Student: The target is a VOC family protein from Nocardioidaceae: MKSIALPIADRERSYRFYRDLGLDTPGTTADDGVPEPLVIDVQGFAVILVPTDGFRYVLNGRPISPPTASECILSLELTDPSDVDSWHRTAVAVGATSISAPEARPWGYTAVVTDPDGHAWEATAADSEHPA

The starting antibody Fv, numbered sequentially along each chain, is: VH: QVQLQQSDAELVKPGASVKISCKASGYKLKNNVMHWAKQKPEQGLEWIGYILLKDGYPKYNEKFKGKATLTADKSSSTAYMQLNSLTSEDSAVYFCKRATLDHWGQGTTLTVSS VL: DIQMTQSPASLSVSVGETVTITCRASENAKNALAWYQQKQGKSPQLLVYAIDFLADGVPSRFSGSGSGTQYSLKINSLQSEDFGSYYCQHNRHLPETFGGGTRLEIK

Folding the sequences together gives this model.
């Protein structure tokens, strides 16, 4: 299984955000009400959300980038432009920050948000004016 | 479209228990959570807790531990809240709601009267 | 727990007036602040989410604002259908908390 790990400050906050956004959060909840490990299954790609102390431990002291800076963009492909509108609205309602509002761009109809820990997500749909 | 249908109003005596239901339709149950709130007449709203519908894991506001018991039936997309040892302080309208959708149940009025 | 202090508790105003309702959080609410309208005998309805985003179908005479610990809902040019109760809510941390409410009444 292909995966990426990202640092988070608060397991419950992250779980609530992704669960309420409607992304697949597999596994049985642990005693604190959050699946362990906390994984987001994105179209067969796994995003593993690791508490900052555990993330730092794995990196053996290598600094973690701050929440205000982005190293990567996690991407979702959605079916229709209206799905991108709904995704952006839902994400902001449950705790995301809007970085780019839904708009037609050369690569499709797209929007960008950051999650509560500052991780960037892009949702994109093909439209009739930007066929794939 | 999401719809949340709650059970009918209840009139009960002190010391009894009641079980309020909230049936969800038009919504995938596996990854959803159901919240519950209490509203006393002419007063504000209080969050009671939530239940994860996928495995029945409940989370409670400390204020309601022992008073409320949250359960779910995944196969029927129905959440339940049981209220025990009822007193007049439990007389209120109780709502179920979803966090990610602007949908509240219609409310269930509970009247505890001797 | 994050406490939400809402004011005023009630307000008597005329159609056409502009109203501002405030909500103070005991801690920074960041982008997790919503406003609800509730008509008597009805369930709450979402007006504003994430501080200043209008929910679908909400008239533009409603607006939210604020940052840090101080938030406001403004209603320009009140209409007769705007009378009822208003609540702010924080949902970033558990327990979720609501303001005490503001009853908006016809003068």
């Amino acid at each position: 299984m292909k995966s990426i790990a990202l640092p988070i400050a608060d397991r419950e906050r992250s779980y609530r955000f992704y669960r309420d956004l409607g992304l697949d959060t597999p596994g049985t909840t642990a005693d604190d009400g959050v699946p362990e490990p906390l994984v987001i299954d994105v179209q067969g790609f796994a995003v593993i959300l690791v508490p900052t102390d555990g993330f730092r431990y794995v990196l053996n002291g290598r600094p973690i980038s701050p929440p205000t800076a982005s190293e990567c963009i996690l991407s979702l492909e959605l079916t229709d432009p209206s799905d991108v509108d709904s995704w952006h609205r839902t994400a902001v309602a449950v705790g995301a920050t809007s970085i780019s509002a839904p708009e037609a761009r050369p690569w499709g109809y797209t929007a960008v948000v950051t999650d509560p820990d500052g991780h960037a997500w892009e949702a994109t749909a093909a439209d009739s004016e930007h066929p794939a | 479209q999401v719809q949340l249908q709650q059970s009918d109003a209840e009139l009960v005596k002190p010391g009894a228990s009641v079980k309020i239901s909230c049936k969800a339709s038009g919504y995938k149950l596996k990854n959803n959570v159901m919240h519950w709130a209490k509203q006393k007449p002419e007063q504000g709203l209080e969050w009671i807790g939530y239940i994860l519908l996928k495995d029945g894991y409940p989370k409670y506001n400390e204020k309601f531990k022992g008073k409320a018991t949250l359960t779910a039936d995944k196969s029927s997309s129905t959440a339940y809240m049981q209220l025990n040892s009822l007193t007049s302080e439990d007389s209120a309208v109780y709502f179920c709601k979803r966090a990610t959708l602007d949908h509240w149940g219609q409310g269930t009025t509970l009247t505890v009267s001797s | 727990d994050i406490q939400m202090t809402q004011s005023p508790a009630s307000l008597s105003v005329s159609v056409g007036e502009t109203v501002t309702i405030t909500c103070r959080a005991s801690e920074n609410a960041k982008n997790a602040l919503a406003w609800y309208q509730q008509k008597q005998g009805k369930s709450p309805q979402l007006l504003v989410y994430a501080i200043d985003f209008l929910a679908d179908g909400v008239p533009s005479r409603f607006s939210g604002s604020g940052s840090g610990t101080q938030y406001s809902l403004k209603i320009n040019s009140l209409q007769s259908e705007d009378f009822g109760s208003y609540y702010c809510q924080h949902n970033r941390h558990l327990p979720e908390t609501f303001g005490g409410g503001t009853r908006l009444e016809i003068k």

Tutor: Every structure and binding verdict here comes from prediction, not measurement.

Student: The first mutant changes light Arg92 to Lys. That CDR-L3 arginine sits near a like charge, target Arg13. Is the result predicted to bind worse than the start?

Tutor: Yes, worse, so the start remains our template. There is no dependable pose to explain why. Lysine keeps the positive charge, so it probably does little to relieve any repulsion.

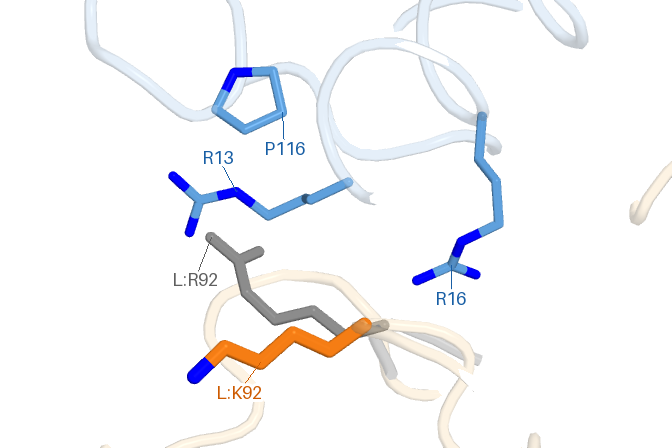
Light Arg92 to Lys beside target Arg13 and Arg16, with the old side chain gray, the new one orange and target residues blue. Throughout, dashed lines are the polar contacts of just the one model drawn; some don't hold up in repeat predictions, and the text doesn't count them.

Student: In CDR-H2, heavy Leu52 rests against target Tyr15 and Arg19. Does Leu52 to Val weaken or strengthen the modelled association?

Tutor: It strengthens it greatly, and this mutant becomes the template. Valine leaves Tyr15 but keeps Arg19, whose backbone gains a hydrogen bond from heavy Asn32. The shorter side chain may let neighboring loops settle around that arginine.

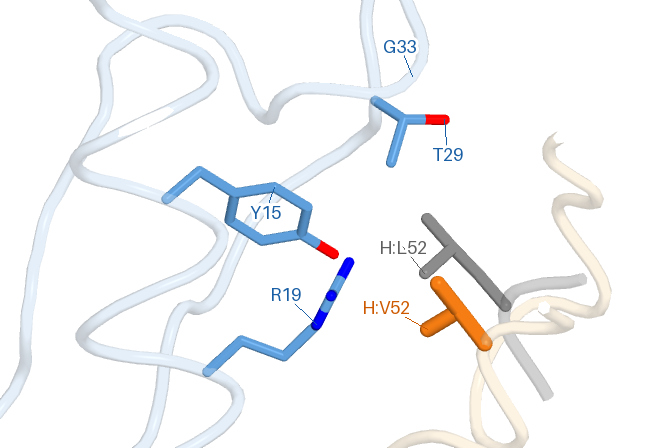
Heavy Leu52 to Val, with target Tyr15 and Arg19.

Student: Heavy Leu101, in CDR-H3, just grazes target Ala93. Up, down or flat: where does Leu101 to Ile send predicted binding?

Tutor: Far down. Isoleucine brushes target Arg89 and Ala93, which hardly explains such a loss. Branching closer to the backbone might disturb the loop's shape.

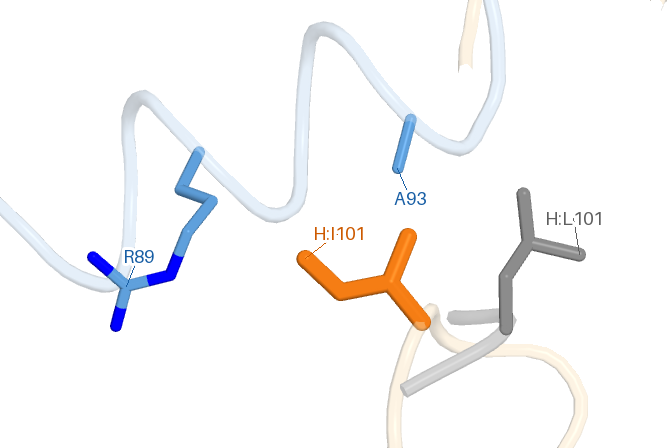
Heavy Leu101 to Ile, with target Arg89 and Ala93.

Student: Next come heavy Lys30 to Pro and light Tyr49 to Leu together. The CDR-H1 lysine touches target Gly22 and forms a salt bridge with Asp24, while the framework tyrosine lies against target Arg89, Val92 and Ala93. How is this mutant expected to compare?

Tutor: It probably underperforms the template by a wide margin, and its placement is uncertain. Proline cannot make the salt bridge, and leucine lacks the ring's broad face. Either change could be responsible.

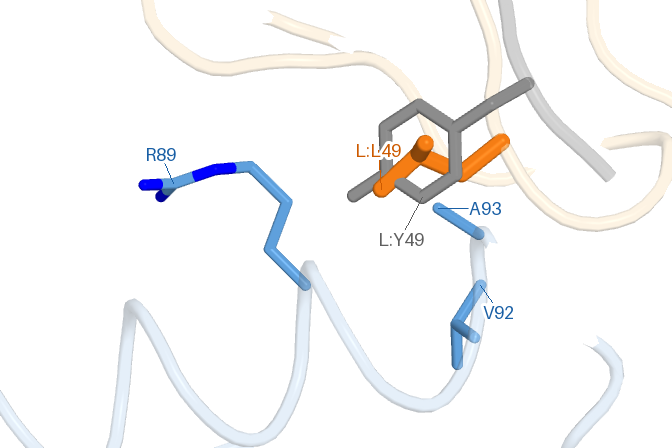
Light Tyr49 to Leu, with target Arg89, Val92 and Ala93.

Student: Heavy Tyr50, in CDR-H2, presses against target Arg19 and hydrogen bonds to it. Does Tyr50 to Phe enhance predicted affinity?

Tutor: No, it is sharply diminished, and no reliable pose emerges. Only the hydroxyl is removed, which suggests that its bond to Arg19 matters a great deal.

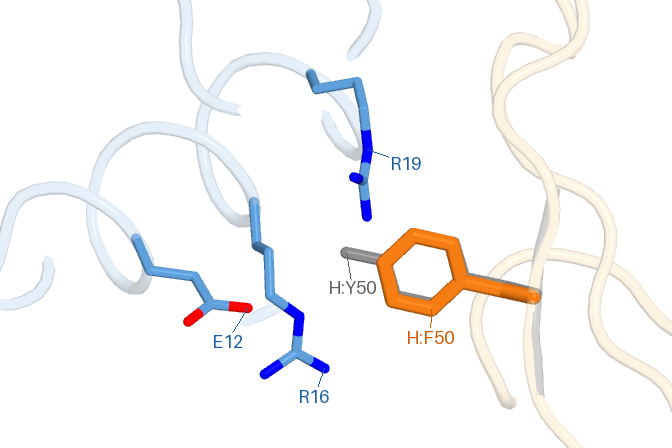
Heavy Tyr50 to Phe, laid onto the template's pose, with target Glu12, Arg16 and Arg19.

Student: Light Asn91, in CDR-L3, makes faint contact with target Arg16 and Ala93. Is the computed binding worse after Asn91 to Gln?

Tutor: Yes, it is worse. Glutamine skims the same residues, and light Ala50 gains contact with target Val92, so the contacts offer no clear cause.

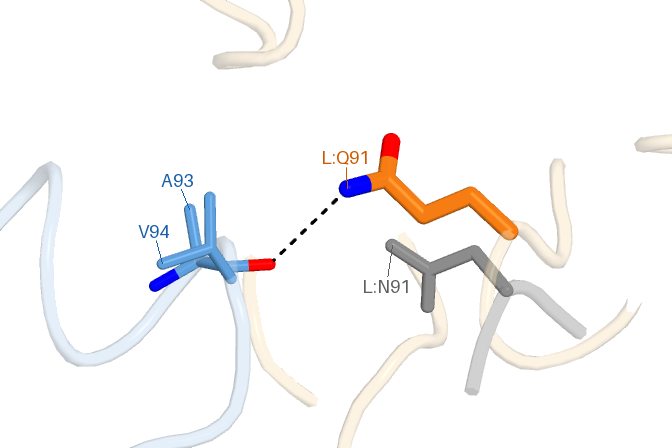
Light Asn91 to Gln, with target Ala93 and Val94.

Student: Now take heavy Ala99 to Trp with light Arg92 to Phe. The CDR-H3 alanine touches target Asp20. In this template, the arginine lies against target Gly95 and bonds to its backbone, while its own backbone bonds to target Arg16. Does the pair weaken or strengthen the predicted association?

Tutor: It weakens it. Tryptophan meets target Thr90 instead of Asp20. Phenylalanine keeps the Arg16 bond but trades Gly95 for target Arg13. Among other shifts, heavy Leu101 gains packing and heavy Asn32 loses its bond to target Arg19. The rings may displace the loops, but their effects cannot be separated.

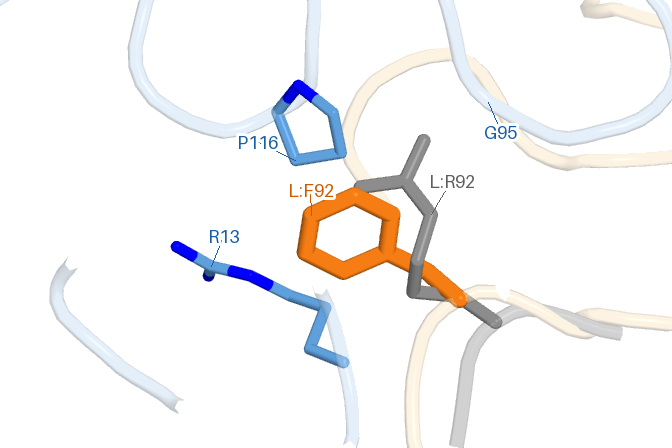
Light Arg92 to Phe, with target Arg13 and Gly95.

Student: Heavy Asn32, in CDR-H1, sits against target Arg19 and bonds to its backbone. Is modelled binding up, down or flat with Asn32 to Asp?

Tutor: Down. Aspartate holds no lasting contact, although heavy Asn31 gains a bond to the backbone of target Leu23 and light Glu96 pairs with target Arg16. Unlike asparagine, its side chain cannot donate a hydrogen bond to a backbone carbonyl, which may explain the drop.

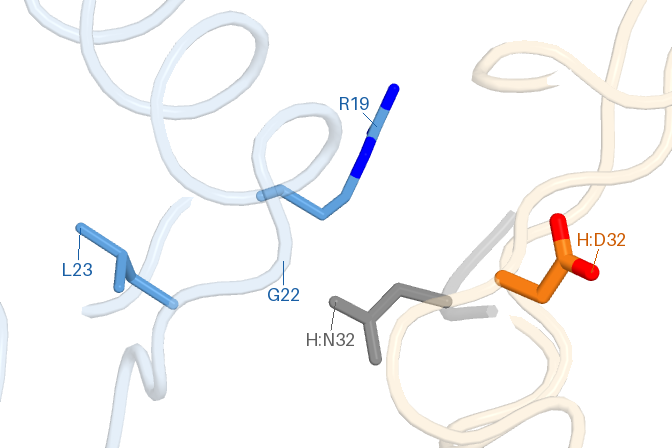
Heavy Asn32 to Asp, with target Arg19, Gly22 and Leu23.

Student: Heavy Thr100, in CDR-H3, lightly touches target Asp20, Thr90, Ala93 and Val94. How do the predictions rate Thr100 to Tyr?

Tutor: It probably falls far short of the template. Tyrosine only grazes Ala93 and Val94. Despite some new packing elsewhere, heavy Asn32 loses its bond to target Arg19, heavy Tyr57 leaves target Asp32, and heavy Ala99 leaves target Asp20. The ring may be too bulky for this spot.

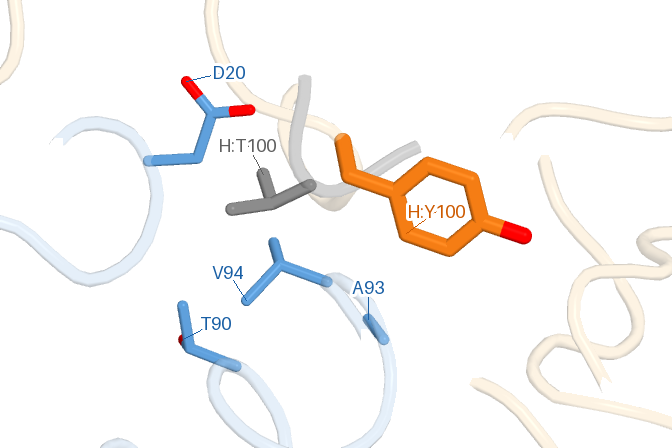
Heavy Thr100 to Tyr, with target Asp20, Thr90, Ala93 and Val94.

Student: Return to heavy Tyr50, with its packing and hydrogen bond at target Arg19. Does Tyr50 to Asn show enhanced computed affinity?

Tutor: No, greatly diminished, with no trustworthy pose. Since neither a small polar group nor a bare ring replaces tyrosine, this position probably needs the ring and hydroxyl together.

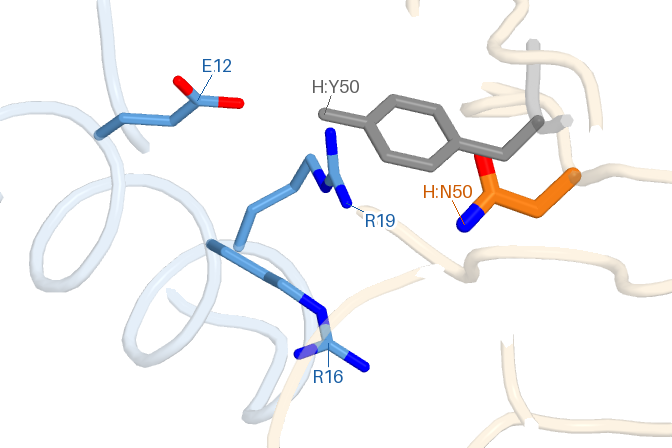
Heavy Tyr50 to Asn, with target Glu12, Arg16 and Arg19.

Student: And heavy Asn32 to Val, replacing the amide that bonds to the backbone of target Arg19? Is that predicted to bind worse?

Tutor: Yes, far worse. Valine finds no stable contact. Heavy Asn31 picks up target Arg19 and Leu23, while light Phe53 loses target Ser98. Like aspartate, valine lacks a side-chain donor, and its branching may also distort the loop.

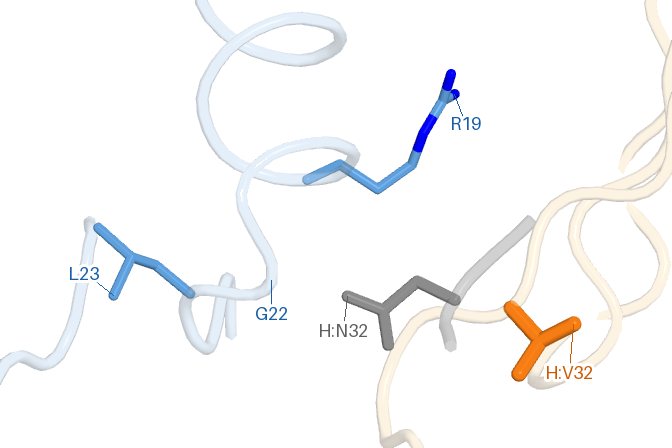
Heavy Asn32 to Val, with target Arg19, Gly22 and Leu23.

Student: Another mutant pairs heavy Leu29 to Asp with heavy Ala99 to Pro. The CDR-H1 leucine contacts target Thr90, and the alanine contacts target Asp20. Is the modelled association weakened or strengthened?

Tutor: Strengthened, and both changes join Val52 in the template. Aspartate lies against target Gly22, and proline keeps Asp20. Heavy Asn31 gains packing against target Arg19 and a bond to the backbone of target Leu23, though it does so in the Val32 mutant too. Heavy Asn32 loses its Arg19 bond, so that bond seems dispensable here. Proline may stiffen CDR-H3 while aspartate repositions CDR-H1, but neither is tried alone.

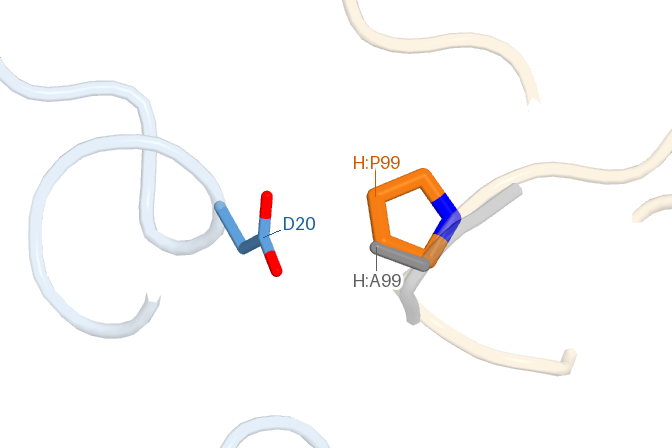
Heavy Ala99 to Pro, with target Asp20.

Student: Light Arg92 still touches target Gly95 and bonds through its backbone to target Arg16. Does Arg92 to Tyr leave predicted binding up, down or flat?

Tutor: Down. Tyrosine keeps the Arg16 bond and adds one to target Arg13, but leaves Gly95. CDR-H2 gains contacts, yet heavy Asp29 loses target Gly22 and light Asn91 loses a bond to the backbone of target Ala93. With lysine also disfavored, arginine's reach and flat guanidinium group may matter more than charge alone.

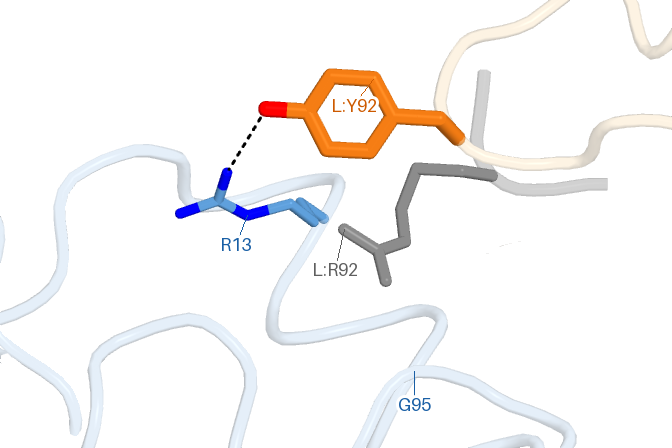
Light Arg92 to Tyr, with target Arg13 and Gly95.

Student: Consider heavy Tyr57 to Thr with light Phe53 to Tyr. The CDR-H2 tyrosine covers target Asp32 and Gly33, and the CDR-L2 phenylalanine covers target Val92 and Ser98. How is this mutant expected to perform?

Tutor: Probably worse than the template. Threonine only brushes target Thr29 and Gly33, and the new tyrosine keeps Val92 but not Ser98. Light Ala50 gains a contact, while heavy Asp29, heavy Asn31 and light Asn91 give some up. Reduced aromatic packing is a plausible cause, at either position or both.

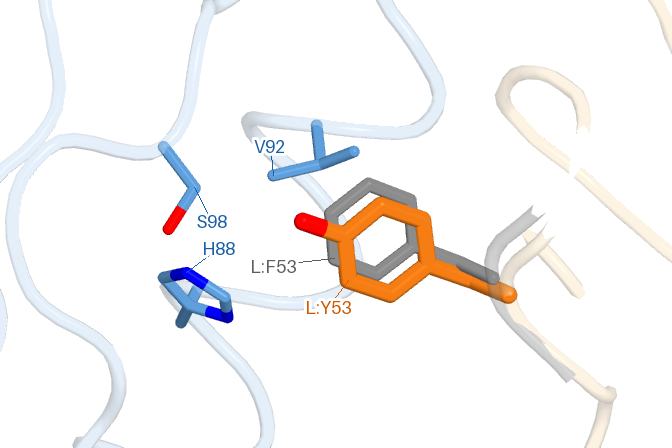
Light Phe53 to Tyr, with target His88, Val92 and Ser98.

Student: Which design comes out best overall?

Tutor: The one carrying heavy Leu29 to Asp, Leu52 to Val and Ala99 to Pro, predicted to bind far better than the start: VH: QVQLQQSDAELVKPGASVKISCKASGYKDKNNVMHWAKQKPEQGLEWIGYIVLKDGYPKYNEKFKGKATLTADKSSSTAYMQLNSLTSEDSAVYFCKRPTLDHWGQGTTLTVSS VL: DIQMTQSPASLSVSVGETVTITCRASENAKNALAWYQQKQGKSPQLLVYAIDFLADGVPSRFSGSGSGTQYSLKINSLQSEDFGSYYCQHNRHLPETFGGGTRLEIK

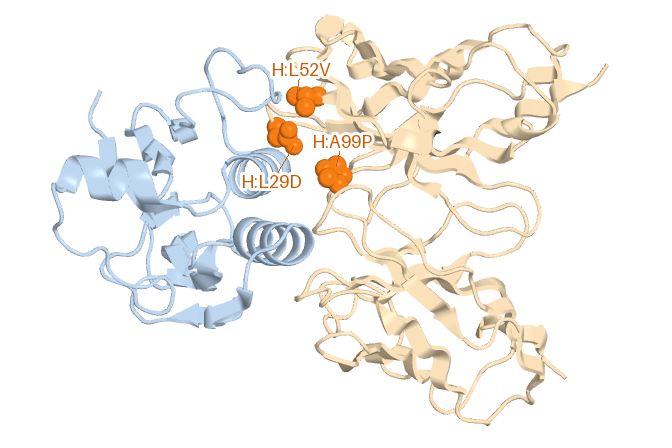
The final complex, with the target pale blue, the binder pale orange and the side chains that differ from the start as orange spheres.

Student: So what does this target want from a binder?

Tutor: The predictions favor a close fit around target Arg19, which projects from a helix toward heavy Asn31, Val33, Tyr50 and Val52. On the heavy chain, they prefer a ring with a hydroxyl at 50, a compact hydrophobic residue at 52 and asparagine at 32. Asp29 and Pro99 are favored as a pair, with Thr100 and Leu101 retained.

The target helix bearing Arg89, Val92 and Ala93 meets the rings of light Tyr49 and Phe53, while heavy Tyr57 covers a target loop, though the support for these rings comes from paired changes. Light position 92 favors arginine. Salt bridges from heavy Lys59 to target Glu12 and light Asp56 to target Arg89 appear in the model but are untested.

The predictions argue against crowding CDR-H3 with large rings, trimming aromatics that already fit, or assuming that a conservative change is harmless.